# Editing an antibody Fv against a RelE/ParE family toxin

The target was a type II toxin-antitoxin system RelE/ParE family toxin from Streptosporangiales.

Target sequence: MGERSKARWRFYTTPSGAEVVSKEIREVLQGKPPLIELGNLMWRIEHDNVLDRDVRTLGRGLREARLSHAGNEYRLYYALLTDGEHLLLGLKFHQKGSGGAQERAIETARDRLAEWRSRI

Starting Fv, numbered sequentially along each chain: VH: QVQLQQSGPRLVRPSQTLSLTCAISGDSVTSNYVDWNWIRQSPSRGLEWLGYTFNFLFPLNDYAVSVKSRITVNPDTSRNQFTLQLNSVTPEDTALYYCARFSFSTALDYWGQGTLVTVSS VL: QSALTQPASVSGSPGQSITISCTGTSSNFGDNKYISWYQQHPDKAPKVLLYYVSNRASGVSSRFSGSKSGNTASLTISGLQAEDQADYHCSSSEDGTRTVFGGGTKLTVL

Computed backbone of the complex, before any changes:
Amino acid sequence: MGERSKARWRFYTTPSGAEVVSKEIREVLQGKPPLIELGNLMWRIEHDNVLDRDVRTLGRGLREARLSHAGNEYRLYYALLTDGEHLLLGLKFHQKGSGGAQERAIETARDRLAEWRSRI
Amino acid sequence: QVQLQQSGPRLVRPSQTLSLTCAISGDSVTSNYVDWNWIRQSPSRGLEWLGYTFNFLFPLNDYAVSVKSRITVNPDTSRNQFTLQLNSVTPEDTALYYCARFSFSTALDYWGQGTLVTVSS
Amino acid sequence: QSALTQPASVSGSPGQSITISCTGTSSNFGDNKYISWYQQHPDKAPKVLLYYVSNRASGVSSRFSGSKSGNTASLTISGLQAEDQADYHCSSSEDGTRTVFGGGTKLTVL
């Protein structure tokens, strides 16, 4: 890969400092093995080395990272912010098909992204 | 340029607690995508993984079944190090002890210099 | 008794190729891609040579290569040199978590 400014991960926190995305990951992923799989996916995204099935764009700056572990499917919604330091902002994590609609998760991610951007 | 520097006693009496320290330079004990391990080596058992402390997103620990009831591995962020405590040692715990970094990208890629610990009266 | 079986010793002459085997079970090998090899010279800590079966660690000569078939991994050293005289350890990590090691193989360069 060519030289470029390396984006770094950060997870969204609310204005009060609540670590809502990290909490979602802790509640949904049980134990170290699925966390290693998430880490490998996040590493590939950081290094612009994703497979076709790893990510897709959802428009308006939102992206979806896809994780499979032990027969379960998970989604990490994130944004790449480039108008300063290159930042990979994790916005929402959930298990696909876990009783909640994917649309609600995406709406939460969009709301969090809009809130983050409003802090300028 | 990651370097792991071990310290701790070379002689421990049976039933006491073995405590070893691994100081980290060139990396952080809280770094992403790595975990911090203790491994020991003896002529009778070869290399034997003992446990790790894992700090990706939130802390987790895991230990080998053979020592799980007696072992603790702890990070120390203020000193950028991690420790091994092995309780109730016997002569069968005599070994050369290593600390090592497990990188998600390259396995156990950096090792400490080793500490020979003898458990004897 | 090691979870992974290696020959206790192998030998070769300078310039030859040698292969060290590492055999596990379906539970610790099977589809497991977290297979690594470590070189250990006397009185030194182990040094990673290969990870993910066949990827060479940084600075490792292309004379070292790895493969896996079923429950057996192999380390091959071509163009054997005196400096290759060492102990060689294989390892397997279940999903990148718990590591088990082979018993080790002493390589003698004649």

All structures and effects on binding were predicted, and none was tested experimentally.

## 1. Heavy-chain Tyr52 and light-chain Gly96

Changing heavy-chain tyrosine 52 to lysine and light-chain glycine 96 to phenylalanine gave a predicted loss against the starting design. Tyr52 had rested against target Lys32, which Gly96 only grazed. The variant had no reliable pose. Repulsion between the lysines was plausible, but the bulky phenylalanine could also have been responsible.

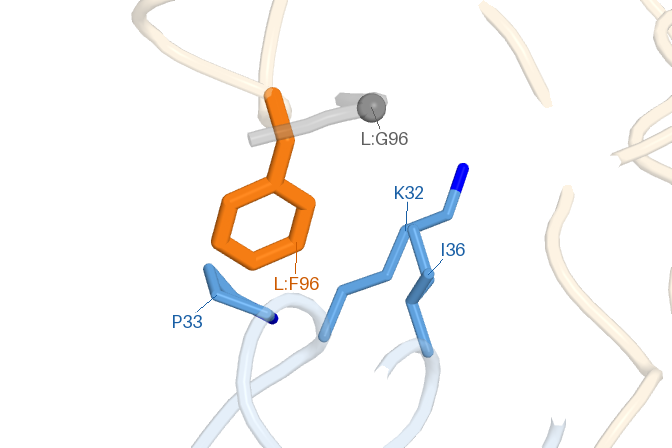
Light-chain glycine 96 (gray) to phenylalanine (orange), overlaid on the earlier pose near target Lys32, Pro33 and Ile36 (blue). Throughout, dashed lines are the polar contacts of just the one model drawn; the discussion ignores those that don't recur across predictions.

## 2. Light-chain Gly96

Light-chain glycine 96 to glutamine left the ranking essentially unchanged. Where glycine had brushed target Lys32, glutamine lay against target Pro33. The fuller contact brought no evident benefit, and the starting design remained the running best.

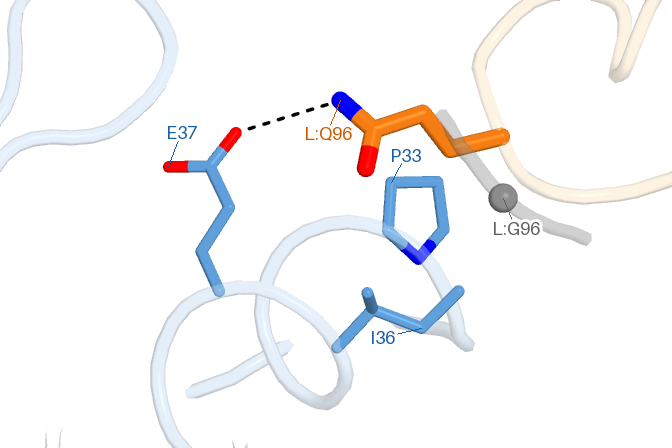
Light-chain glycine 96 to glutamine in the new pose, with target Pro33, Ile36 and Glu37.

## 3. Heavy-chain Tyr33, Tyr52 and Leu60

A variant combining heavy-chain tyrosine 33 to valine, tyrosine 52 to glutamine and leucine 60 to glutamate ranked about level and was not kept. Tyr33 had contacted target Gly39 and Trp43 and hydrogen-bonded to Glu46. In a shifted pose, Val33 met target Met42 and Trp43, while Gln52 and Glu60 made no lasting contact.

Heavy-chain Asp35 lost its salt bridge to target Lys32, but heavy-chain Asn32 gained a hydrogen bond to the backbone of target Trp9. Such exchanges may have balanced out.

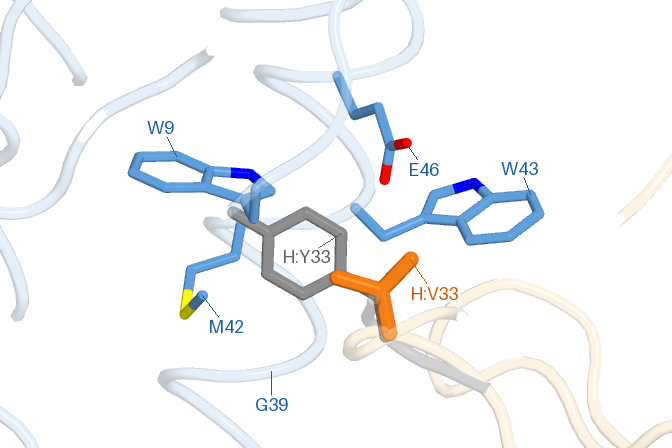
Heavy-chain tyrosine 33 to valine in the new pose, with target Gly39, Met42, Trp43 and Glu46.

## 4. Heavy-chain Leu57

Heavy-chain leucine 57 to asparagine ranked lower. This CDR-H2 leucine had nestled against target Phe11 and Ile25, and the variant could not be placed with confidence. A polar amide was probably a poor partner for that hydrophobic patch.

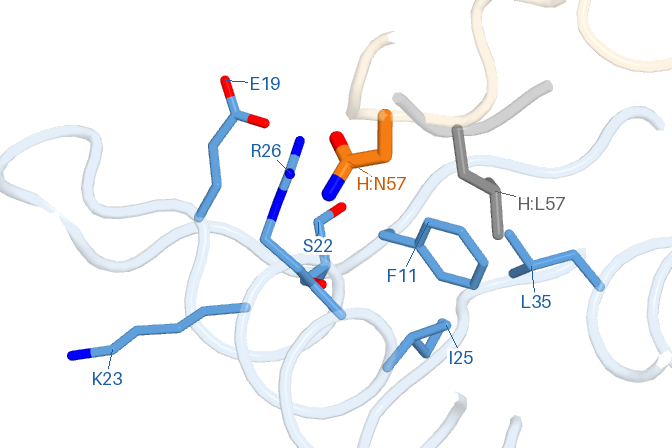
Heavy-chain leucine 57 to asparagine, overlaid on the earlier pose near target Phe11, Ser22 and Ile25.

## 5. Heavy-chain Tyr33, Phe54 and Leu60

Together, heavy-chain tyrosine 33 to leucine, phenylalanine 54 to methionine and leucine 60 to phenylalanine produced a predicted loss. They removed the hydroxyl that bonded to target Glu46 and the ring that lay on target Leu35. No dependable pose emerged, and the loss could not be assigned to one edit.

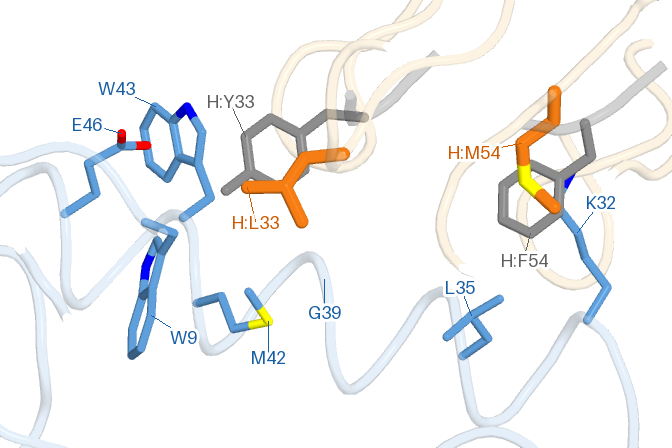
Heavy-chain tyrosine 33 to leucine and phenylalanine 54 to methionine, with target Leu35, Trp43 and Glu46.

## 6. Heavy-chain Phe56

Heavy-chain phenylalanine 56 to tyrosine ranked far lower. The original ring had sat against Gly39 and Met42 on a target helix, where glycine allowed a close approach. The added hydroxyl may have crowded this surface or been buried without a partner, though the variant gave no trustworthy pose to check.

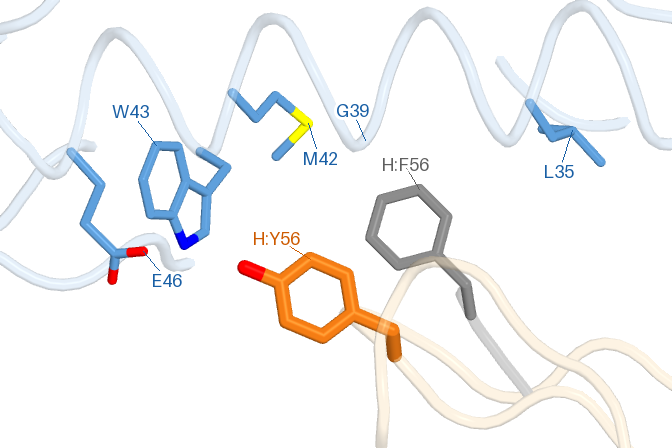
Heavy-chain phenylalanine 56 to tyrosine, with target Leu35, Gly39 and Met42.

## 7. Heavy-chain Phe54

Changing heavy-chain phenylalanine 54 to leucine brought a predicted gain, and this variant became the running best. Leucine touched target Leu35 more lightly than the ring had, while light-chain Asp95 gained contact with target Pro33. The smaller, branched side chain may have let neighboring loops settle more favorably.

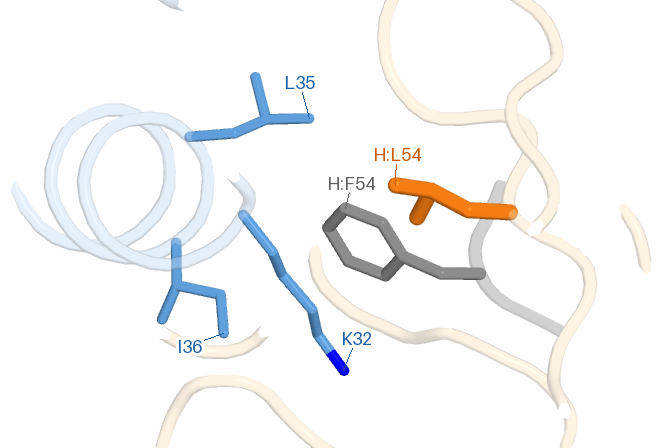
Heavy-chain phenylalanine 54 to leucine, with target Lys32, Leu35 and Ile36.

## 8. Heavy-chain Tyr33 and light-chain Asp95

With heavy-chain tyrosine 33 to phenylalanine and light-chain aspartate 95 to tyrosine, the design ranked lower. Phe33 still covered target Gly39, Met42 and Trp43 but lacked the hydroxyl to bond with Glu46. Tyr95 kept the contact with target Pro33, while light-chain Tyr34 lost its hydrogen bond to target Glu37. Either missing bond could have mattered.

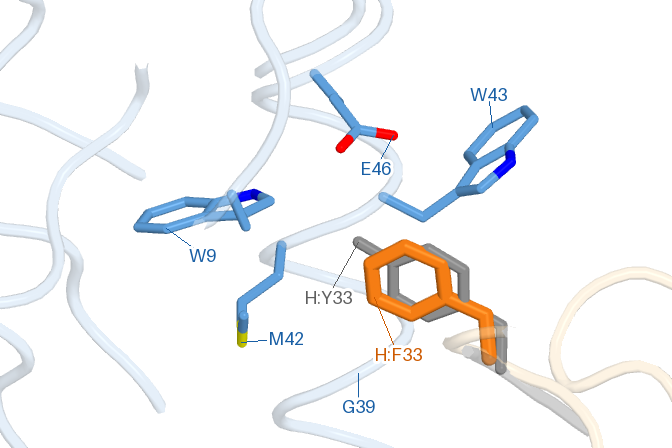
Heavy-chain tyrosine 33 to phenylalanine, with target Met42, Trp43 and Glu46.

## 9. Light-chain Asp95

On its own, light-chain aspartate 95 to tyrosine was also a predicted loss. The pose shifted, moving this CDR-L3 position from target Pro33 to His69. New contacts formed elsewhere, but heavy-chain Asp35 and Tyr52 left target Lys32, and light-chain Tyr34 again lost its bond to target Glu37. The preceding loss therefore need not have come from heavy-chain Phe33.

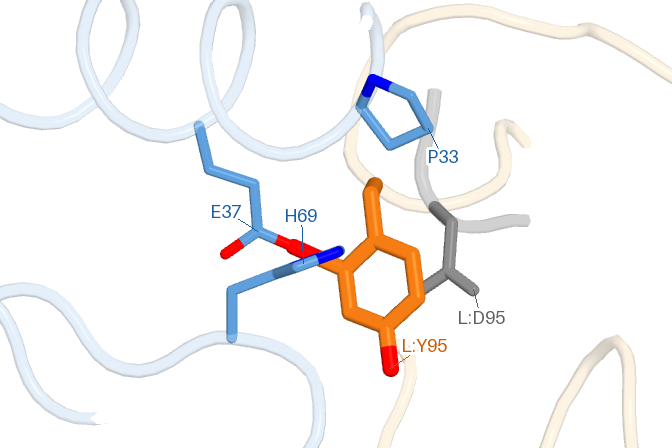
Light-chain aspartate 95 to tyrosine in the new pose, with target Pro33, Glu37 and His69.

## 10. Heavy-chain Ser105 and light-chain Thr97

Pairing heavy-chain serine 105 to arginine with light-chain threonine 97 to leucine ranked higher, and both edits were carried forward. Ser105 had scarcely reached target Asn40, whereas the long arginine lay against target Trp43, a common pairing of cation and aromatic ring. Position 97 traded faint contacts with target Lys32 and Pro33 for faint ones with Pro33, Leu35 and Ile36, a nonpolar setting suited to leucine.

The gain came even though heavy-chain Asp35 and Tyr52 parted from target Lys32. Neither edit was tested alone.

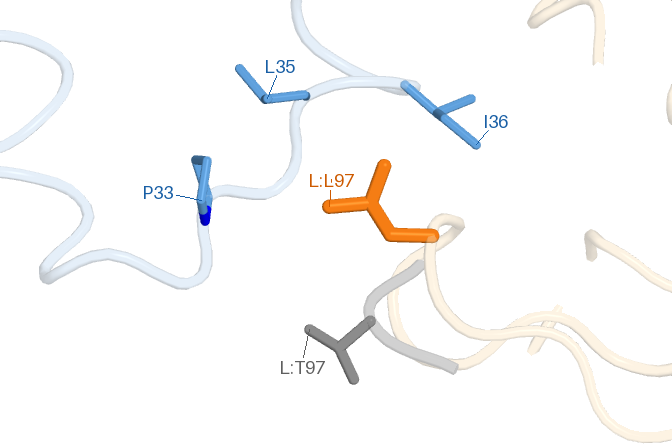
Light-chain threonine 97 to leucine in the new pose, with target Pro33, Leu35 and Ile36.

## 11. Heavy-chain Ala107

Heavy-chain alanine 107 to leucine yielded a predicted gain and joined the running best. Neither residue at this CDR-H3 position consistently touched the target, so the contacts did not explain the result.

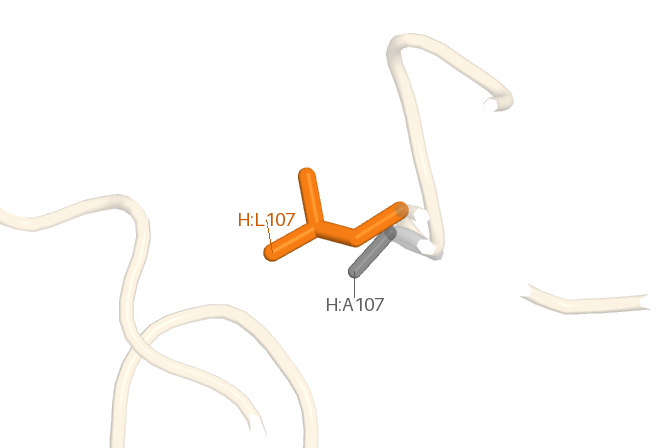
Heavy-chain alanine 107 to leucine, with no target residue near enough to draw.

## 12. Heavy-chain Phe102 and Arg105

Heavy-chain phenylalanine 102 to glutamate, combined with arginine 105 to leucine, caused a large predicted loss. These CDR-H3 residues had engaged target Ile36 and Trp43, respectively, and the variant's placement was uncertain. Putting a carboxylate beside isoleucine was probably costly, but removing the arginine may also have contributed.

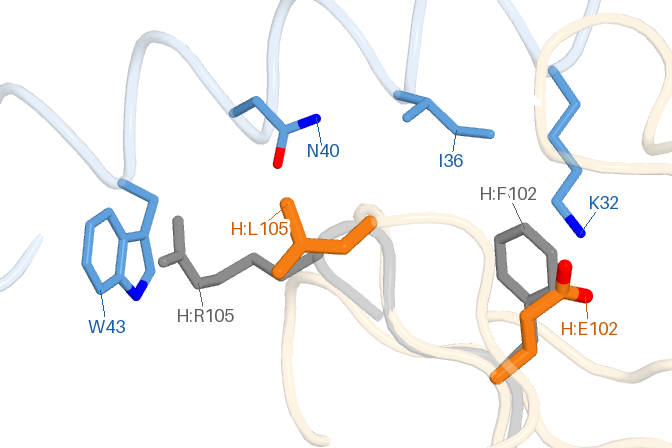
Heavy-chain phenylalanine 102 to glutamate and arginine 105 to leucine, overlaid on the earlier pose near target Ile36 and Trp43.

## 13. Heavy-chain Leu57

The variant with heavy-chain leucine 57 to tyrosine ranked lower. Leucine had contacted target Phe11 and Ile25, with its backbone hydrogen-bonded to target Ser22. Tyrosine instead met target Trp9, Phe11 and Met42, and heavy-chain Phe58 gained contact with target Ser22. The new packing apparently did not repay the lost interactions.

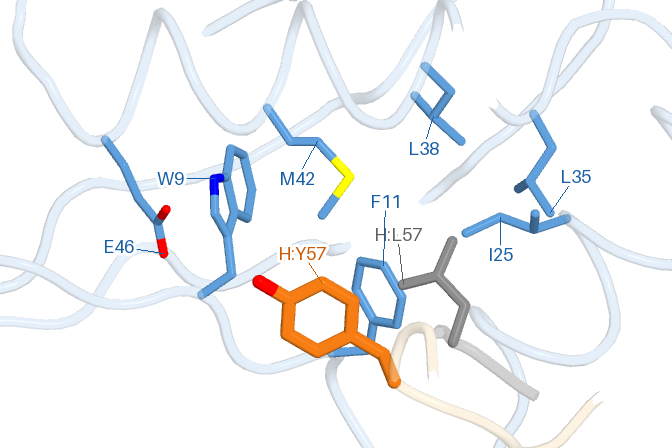
Heavy-chain leucine 57 to tyrosine, with target Trp9, Phe11, Ile25 and Met42.

## 14. Heavy-chain Asp35, Leu57 and Pro59

Combining heavy-chain aspartate 35 to alanine, leucine 57 to tryptophan and proline 59 to tryptophan gave a predicted gain and a new running best. Like tyrosine, Trp57 exchanged leucine's contacts for target Trp9, Phe11 and Met42, but it also hydrogen-bonded to the Trp9 backbone. Pro59 had only skimmed target Arg26, whereas the Trp59 backbone formed a hydrogen bond with it. Ala35 removed a charge that no longer had a target partner.

Heavy-chain Leu54, Phe56 and Phe58 also gained packing against target Leu35, Leu38 and Ser22, respectively. The new bonds may have seated CDR-H2 better, although no single edit could be credited.

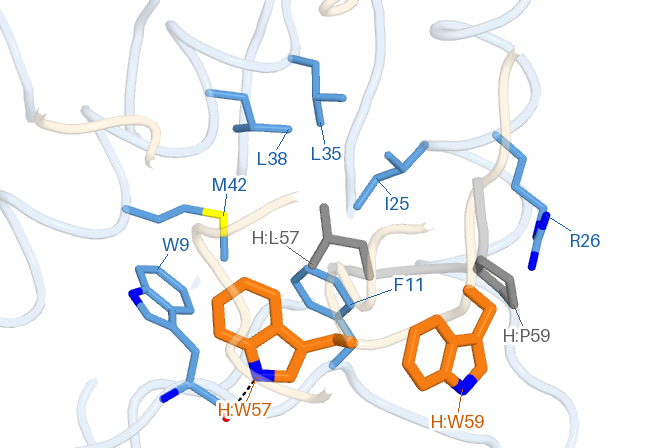
Heavy-chain leucine 57 to tryptophan and proline 59 to tryptophan, with target Trp9, Phe11, Arg26 and Met42.

## What the predictions favored

Variant 14 was the best overall, ranking far higher than the start with a confidently modeled interface. It carried heavy-chain Ala35, Leu54, Trp57, Trp59, Arg105 and Leu107, plus light-chain Leu97.

Final sequence: VH: QVQLQQSGPRLVRPSQTLSLTCAISGDSVTSNYVAWNWIRQSPSRGLEWLGYTLNFWFWLNDYAVSVKSRITVNPDTSRNQFTLQLNSVTPEDTALYYCARFSFRTLLDYWGQGTLVTVSS VL: QSALTQPASVSGSPGQSITISCTGTSSNFGDNKYISWYQQHPDKAPKVLLYYVSNRASGVSSRFSGSKSGNTASLTISGLQAEDQADYHCSSSEDGLRTVFGGGTKLTVL

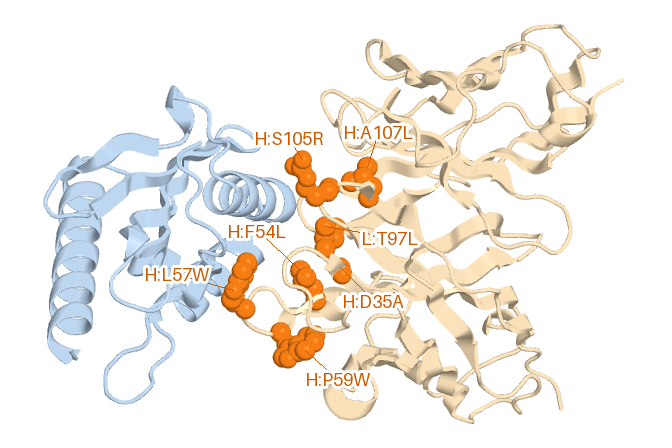
The final complex, with the target pale blue, the Fv pale orange and side chains differing from the start as orange spheres.

The predictions favored hydrophobic coverage of the target's helical face from Leu35 to Trp43. Heavy-chain Leu54, Phe56, Phe102 and Phe104 and light-chain Leu97 supplied much of it, while heavy-chain Tyr33 and Arg105 covered target Trp43. Aromatic heavy-chain Trp57 and Phe58 extended the interface across target Trp9, Phe11 and Ile25.

Hydrogen bonds bordered this surface. Heavy-chain Trp57 and Trp59 bonded to target Trp9 and Arg26, and light-chain Tyr34 and Tyr52 to target Glu37 and Asn40. The small, polar light-chain Asp95 bonded to the target backbone from Leu35 to Glu37, despite the nearby like charge. The bond from heavy-chain Tyr33 to target Glu46 appeared dispensable in one shifted pose.

The predictions argued against tyrosine at heavy-chain position 56, asparagine or tyrosine at heavy-chain 57, tyrosine at light-chain 95, and the combination of heavy-chain Glu102 and Leu105. Extra bulk alone was unreliable: a smaller nonpolar side chain was favored at heavy-chain 54, and a larger one at 57 accompanied a gain only alongside new hydrogen bonds and other edits.